Minibinder design against a Massilia DUF4124 domain-containing protein

The target is a DUF4124 domain-containing protein from Massilia.

Target sequence: MVRMLVVLASLVACAQVSSQTVYKCSANGKVTYGEQPCSAGAQATLDVPPPPPPDPELKERLARQKALADSLEKDRREAQVQAATAARPAAAARPSPQMQRCEKLRLQLRWAEEDLRKAAGPATEALRLKAQRQAEAMAVECQR

Starting binder: SEIEEFREEMEDWIDDLRDLKEDDPEAAKRIAKRMKEFLGYYIAQNEQELSPEESKELFSLLEAFKEIEKQ

Predicted structure:
């Protein structure tokens, strides 16, 4: 009985800060924000996300991830400068993040199509839909 | 893409918080702190899904939330 009441109180406290809605009100070129729905003008809602789960290693992981990304970008930039000073402009450009995402999507689509070719019975329709959705994602990211 | 959509949503949040700061600076600071924590968690959870360039873009948005939080 008492332990359940303490747990309920803790859950209520977390729920009170978990998420909240802020209303963005636009009228006569003026924007205001409040916790109540707009009385006049255009209304948009902003849903503040809840706090993330506790992660005591989060700061260290972010620092390592940032250092790696910065180091890879520095290496890429230095390689571009070296290539520009030493070689003809015909040297291949470094793949952009979009090109990297595009190549990943191409691979995923190939696997989905292979799975579809091997499919039999009721799974076939689900696999066909998956391949179609991946082809649509690829078309957007690869820009035809 | 899902990551590009998320990035654009974070940029919209930064714009909204800069506007909110004029009406309620304490609320803008509190929400910017929450968005900083949310974005940091997202970057760490999606380490394998993010390219180095995408990570750099999201880290720049993390700095923007930190700036709003400090003002």
């Amino acid at each position: 009985m008492v332990r359940m009441l303490v747990v309920l109180a803790s859950l209520v406290a977390c729920a009170q800060v978990s998420s909240q809605t802020v209303y963005k009100c636009s009228a006569n070129g003026k924007v205001t924000y409040g916790e109540q729905p707009c009385s006049a003008g255009a209304q948009a809602t902003l849903d503040v996300p809840p706090p993330p789960p506790p992660d005591p290693e989060l700061k260290e992981r972010l620092a390592r991830q940032k250092a790696l990304a910065d180091s890879l970008e520095k290496d890429r930039r230095e390689a571009q400068v070296q290539a520009a000073t030493a070689a003809r402009p015909a040297a291949a450009a470094r793949p952009s993040p979009q090109m990297q995402r595009c190549e990943k999507l191409r691979l995923q689509l190939r696997w989905a199509e292979e799975d579809l070719r091997k499919a039999a019975g009721p799974a076939t329709e689900a696999l066909r839909l998956k391949a179609q959705r991946q082809a649509e994602a690829m078309a957007v990211e690869c820009q035809r | 893409s899902e990551i590009e959509e998320f990035r654009e949503e974070m940029e919209d949040w930064i714009d909204d918080l800069r506007d909110l700061k004029e009406d309620d600076p304490e609320a803008a600071k509190r929400i910017a702190k929450r968005m900083k924590e949310f974005l940091g968690y997202y970057i760490a959870q999606n380490e394998q899904e993010l390219s180095p360039e995408e990570s750099k873009e999201l880290f720049s948005l993390l700095e923007a939330f930190k700036e709003i939080e400090k003002q």

All structures and outcomes here are computed predictions, with no experiment behind them.

Trial 1. R34N+L50M is computed to be unfavorable relative to the parent, the best design so far, which here is the starting binder. In helix 2, binder R34 lies along target V48, P49 and P51. Asparagine keeps the V48 contact and a hydrogen bond to the P49 backbone, but no longer packs against the prolines. Binder loop position 50 only grazes target Q65 with either residue, so the shorter reach at 34 is the likelier cause.

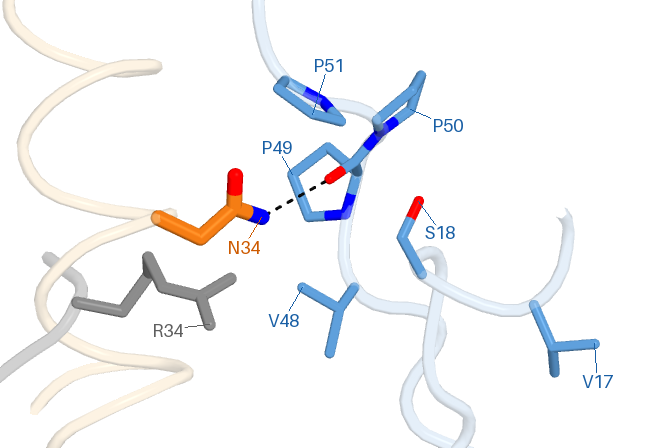
R34N beside target V48, P49 and P51, with the old side chain gray, the new one orange and target residues blue. Only one of the repeated predictions is pictured each time, with dashes for its possible hydrogen bonds; the text follows the consensus of the predictions, so the two can differ.

Trial 2. E4I+E37D is computed to be neutral, and the parent stays. Binder position 4, in helix 1, has no lasting contact before or after. In helix 2, aspartate at 37 keeps the charge of glutamate and still rests against target P52.

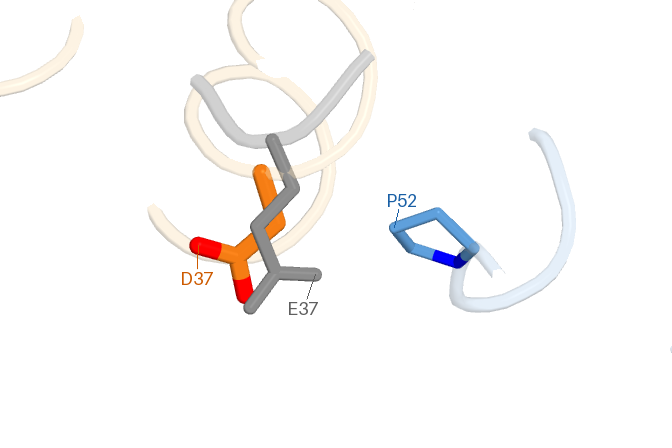
E37D next to target P52.

Trial 3. The swap E54D makes little computed difference and is not kept. Neither acid holds a contact with the target from this helix 3 position, which probably explains why side-chain length matters so little.

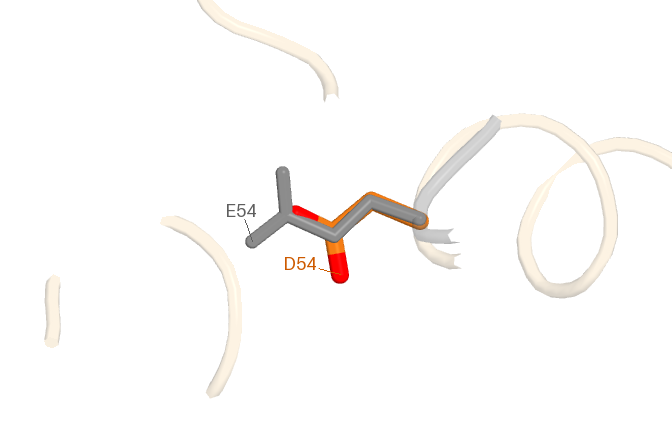
E54D, with the old binder laid onto the new pose and no target residue near enough to draw.

Trial 4. L43 and V52 enter through I43L+P52V, which is computed to be favorable and becomes the parent. In helix 2, binder L43 keeps the backbone hydrogen bond to target Q65 but gives up packing with target L62. In helix 3, valine meets target L72 as proline does, and binder K56 gains a salt bridge to target D70. Removing proline may let this helix settle differently, though neither swap is tested alone.

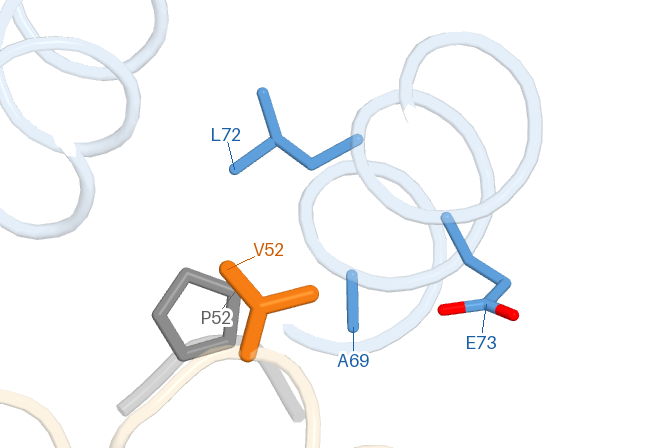
P52V near target A69, L72 and E73, with the old binder laid onto the new pose.

Trial 5. For I31L+F59Y the computed result is strongly unfavorable, and both swaps are dropped. In the parent, I31 of helix 2 touches target V48, while F59 of helix 3 sits against target L62, Q65 and K66. The variant cannot be placed reliably, so its contacts are unknown. Altered branching at 31 or an added hydroxyl at 59 could disturb a close fit.

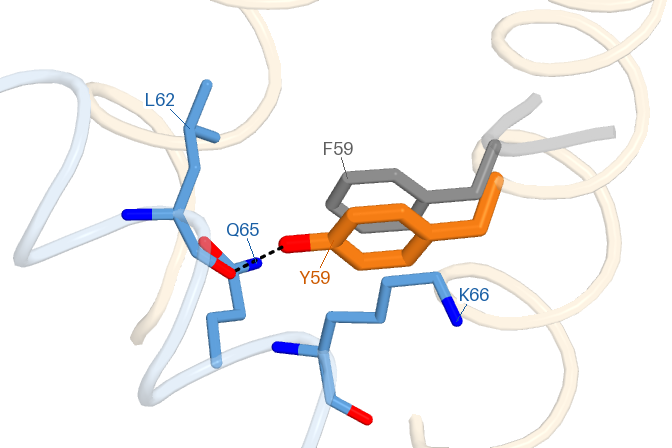
F59Y with target L62, Q65 and K66.

Trial 6. D23E comes out about even with the parent and is set aside. At the end of binder helix 1, aspartate brushes target T32 and Y33, and glutamate brushes V31 and Y33. Elsewhere, binder K56 trades its salt bridge from target D70 to E73, and binder R30 loses one with target E35, with no evident net cost.

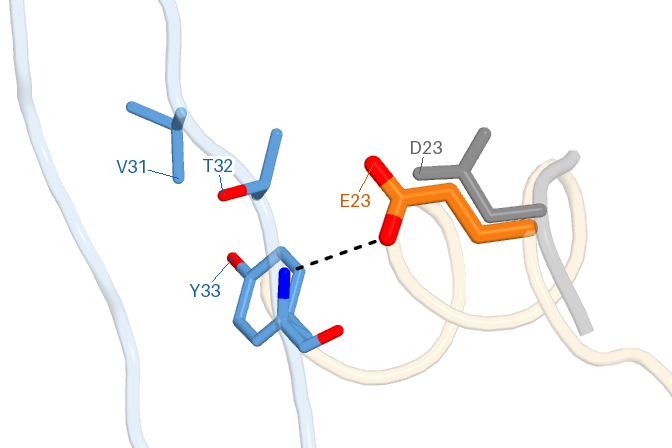
D23E alongside target V31, T32 and Y33.

Trial 7. W13Y+D16I, both in helix 1, is computed to be neutral and is not carried forward. Binder W13 covers target L46, D47 and V48; tyrosine loses V48 but adds a hydrogen bond to the D47 backbone. Isoleucine at 16 gives up a salt bridge to target K24 and a hydrogen bond to target Y33, while still packing with Y33 and L46. Those polar bonds may be dispensable, or the swaps may offset each other.

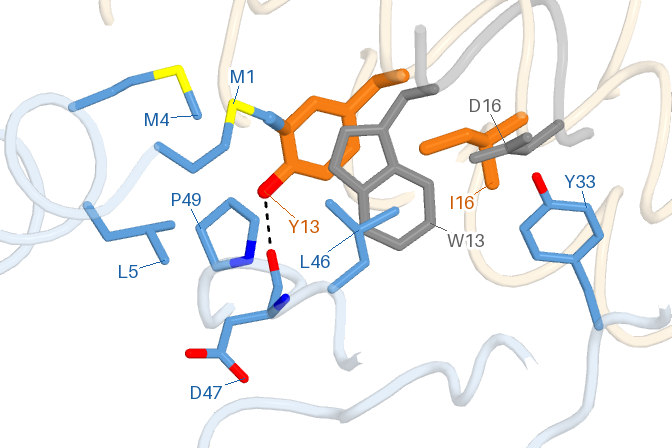
W13Y+D16I among target residues including Y33, L46, D47 and P49.

Trial 8. With G40W+L43K in helix 2, the design is computed to be highly unfavorable, so the parent stands. Binder G40 lies just within reach of target L58 and L62, and the backbone of binder L43 bonds to target Q65. No dependable arrangement emerges for the variant. A bulky indole may not fit at 40, and a charge at 43 may suit this leucine-bearing surface poorly.

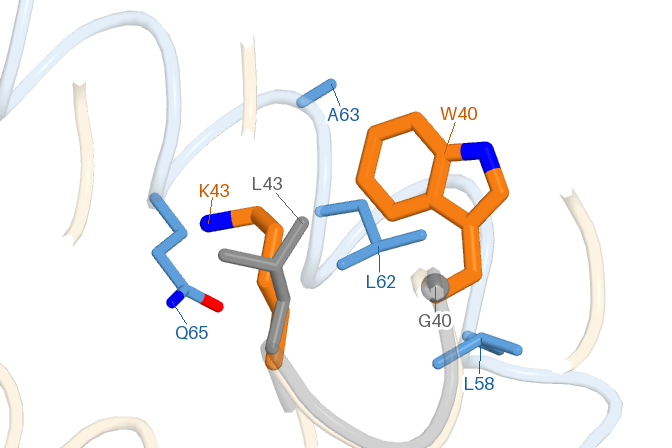
G40W+L43K laid onto the earlier design's pose, with target L58, L62, A63 and Q65.

Trial 9. W13L+A44K is computed to be very unfavorable and is discarded. In the parent, W13 spans target L46 to V48, and A44 of helix 2 lightly touches target L58, R61, L62 and Q65. The variant's placement is too uncertain to read contacts from. Leucine offers less surface than tryptophan, and lysine would bring positive charge near target R61; either could contribute.

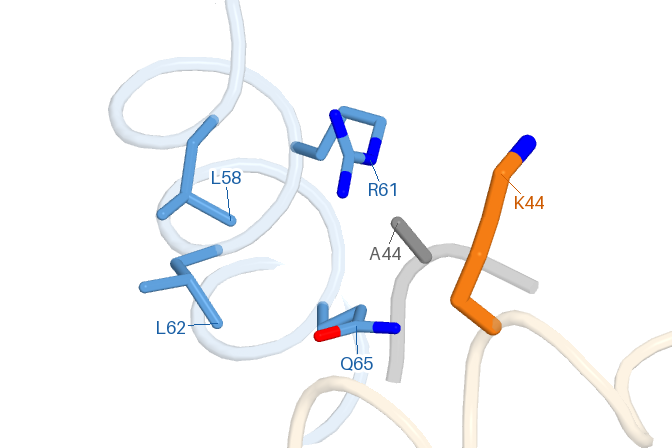
A44K facing target L58, R61, L62 and Q65.

Trial 10. The single swap A27F is computed to be favorable and joins the parent. Alanine, early in binder helix 2, makes no persistent contact, whereas phenylalanine reaches target V22, G34 and E35. The ring appears to extend the interface by covering a valine and the exposed backbone around a glycine.

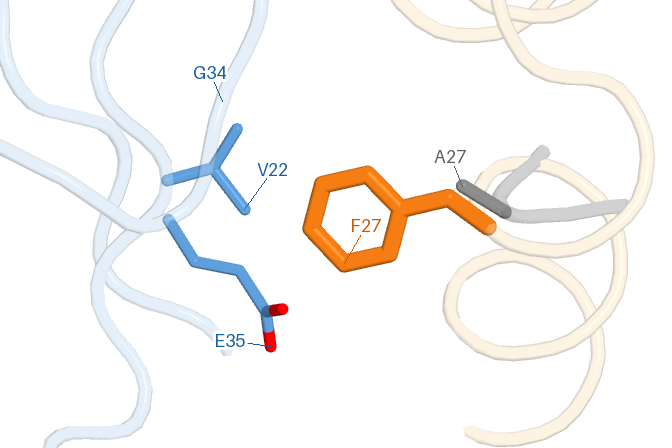
A27F with target V22, G34 and E35.

Trial 11. D16Y+E37K is computed to be unfavorable by a wide margin and is not kept. Tyrosine at binder 16 contacts target V22 and Y33, but loses the K24 salt bridge, the Y33 hydrogen bond and the L46 packing. Lysine at 37 still meets target P52. The binder shifts, and its R34 stops packing against target P49. The large ring may force that movement, although the charge reversal at 37 cannot be excluded.

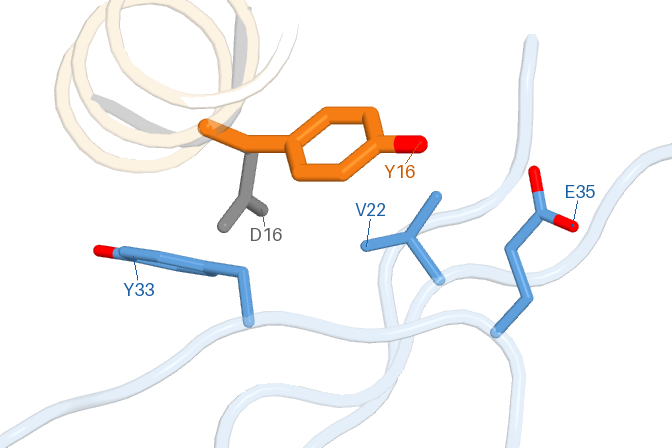
D16Y near target V22, Y33 and E35, with the old binder laid onto the new pose.

Trial 12. R30M leaves the computed result essentially unchanged, and the parent keeps arginine. From helix 2, binder R30 forms a salt bridge with target E35, while methionine finds no steady partner. The bridge seems to add little, as is common when water competes for both charges.

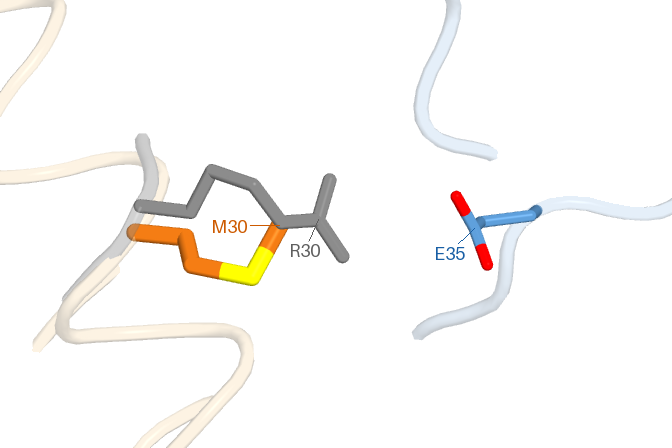
R30M beside target E35.

Trial 13. F27V+R30L is computed to be unfavorable and is dropped. Valine at 27 loses the ring's contacts with target V22, G34 and E35, and leucine at 30 loses the E35 salt bridge. Binder D16 also loses its hydrogen bond to target Y33, while binder E47 and Q48 pick up target K104 and L105. Since methionine is tolerated at 30, the missing ring is the more plausible cause.

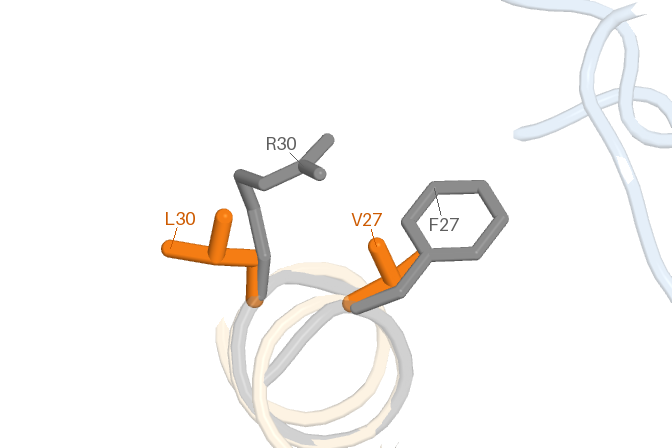
F27V+R30L, with the old binder laid onto the new pose and no target residue close enough to show.

Trial 14. For D16I+A44V the computed effect is favorable, and both swaps pass into the parent. Binder I16 keeps the packing with target Y33 and L46 without aspartate's polar bonds. Valine at 44 turns alanine's glancing contacts into packing with target L58, R61 and L62. Binder W13 gains target V22 and binder I31 gains target Q20, although binder R34 loses packing with target P49 and binder D24 nears the like-charged target E35. Both sites appear to suit compact nonpolar side chains, but the benefit cannot be assigned to one swap.

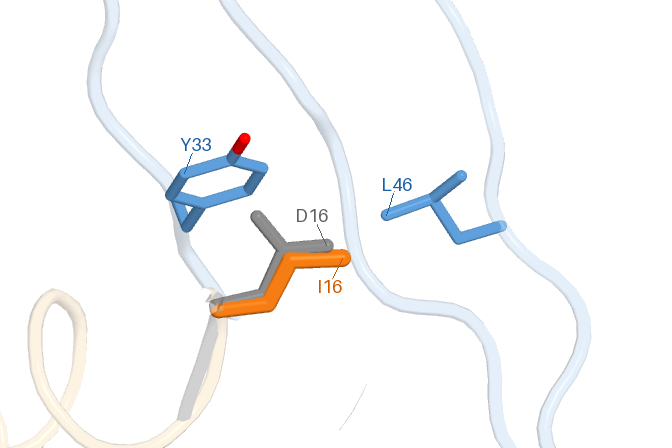
D16I against target Y33 and L46, with the old binder laid onto the new pose.

Trial 15. I16Y is computed to be strongly unfavorable, so isoleucine stays. Tyrosine still touches target Y33 and L46, but binder D19 loses target Y33, binder I31 loses target Q20, and binder D24 moves away from target E35. As in trial 11, the ring seems too large to fit without displacing nearby contacts, and here no second swap clouds the result.

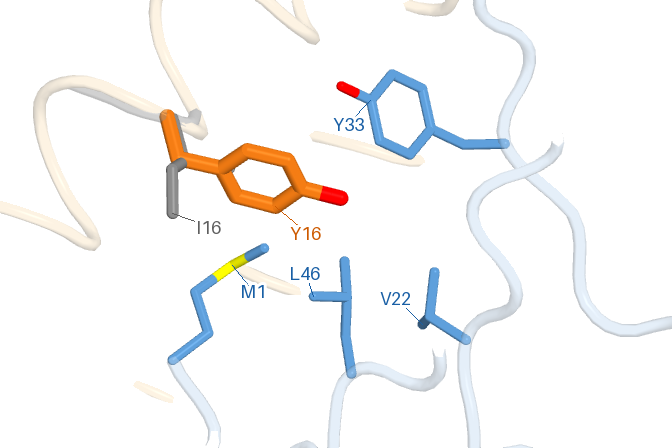
I16Y with target M1, V22, Y33 and L46, the old binder laid onto the new pose.

Trial 16. F38Y is computed to be neutral and is not adopted. Either ring in binder helix 2 lies against target P49, and the hydroxyl finds no new partner.

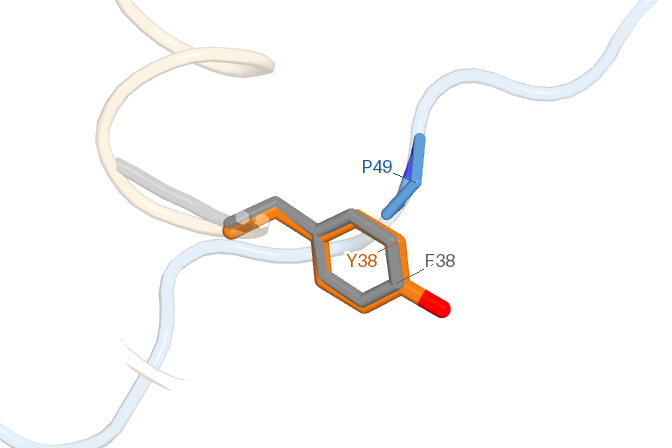
F38Y next to target P49.

Trial 17. F38H+L43I brings no appreciable computed change, leaving the parent as it is. Histidine keeps the contact with target P49, suggesting that a smaller, more polar ring suffices. At binder 43, leucine in this parent packs with target L62 and bonds through its backbone to target Q65, and isoleucine does the same.

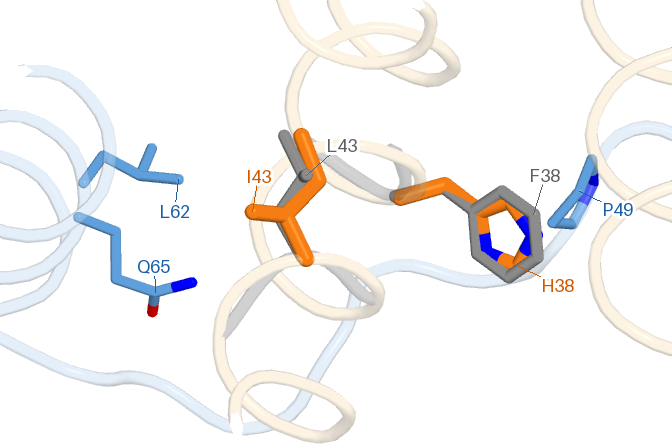
F38H+L43I with target P49, L62 and Q65.

Trial 18. I31K+K56Y is computed to be highly unfavorable and is rejected. Binder I31 nestles against target Q20, V22 and V48; lysine keeps the valines, loses Q20 and hydrogen-bonds to the backbone of target S19. In helix 3, tyrosine at 56 still touches target E73 but cannot form lysine's salt bridge. Binder D19 also loses target Y33. Placing a charge beside two valines may be costly, as may losing the bridge.

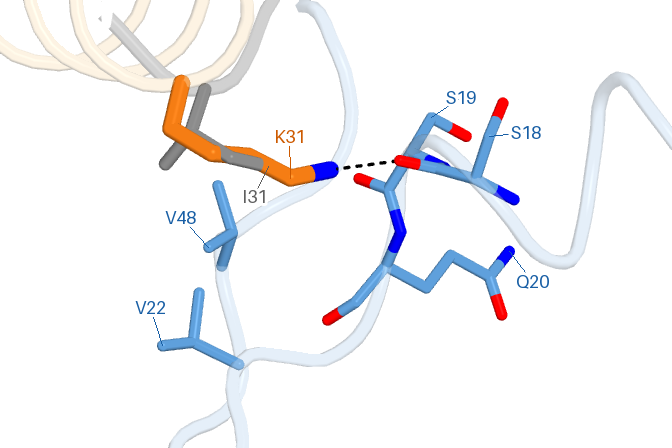
I31K among target S18, S19, Q20, V22 and V48.

The best design is the one from trial 14, carrying D16I+A27F+I43L+A44V+P52V. It is computed to be far more favorable than the start, and its interface is predicted with confidence.

Final binder: SEIEEFREEMEDWIDILRDLKEDDPEFAKRIAKRMKEFLGYYLVQNEQELSVEESKELFSLLEAFKEIEKQ

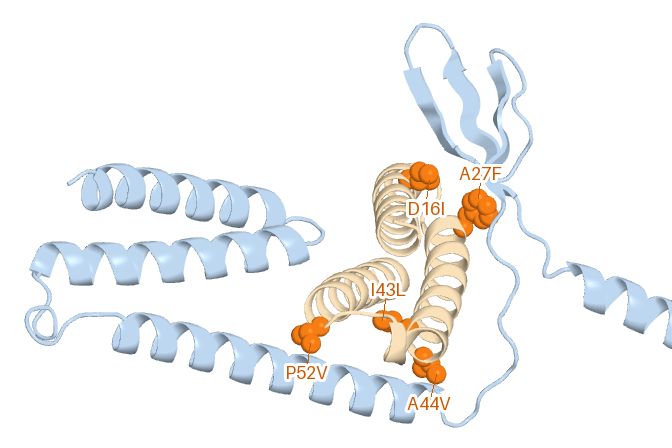
The whole final complex, with the target pale blue, the binder pale orange and side chains that differ from the start as orange spheres.

The predictions favor a binder that covers three parts of this target with largely nonpolar contacts. Around the target strands bearing V22, Y33 and L46, they favor aromatic rings at binder 13 and 27 and isoleucine at 16 and 31, supported by D19 and L20. Phenylalanine at 27 is the one gain traced to a single swap. Along the target's proline run, P49 to P53, they favor keeping binder R34 and a ring at 38, where phenylalanine, tyrosine and histidine all serve; binder M35 and Y41 also lie there but are untested. Against the target helix from L58 to E73, the favored binder has leucine or isoleucine at 43, valine at 44 and 52, lysine at 56 and phenylalanine at 59.

The salt bridges from binder 16 and 30 appear dispensable. The clearest thing to avoid is tyrosine at 16. On the less certain evidence of paired swaps, the predictions also disfavor shortening binder 27 or 34, lysine at 31, 43 or 44, tryptophan at 40, leucine at 13 or 31, and tyrosine at 56 or 59.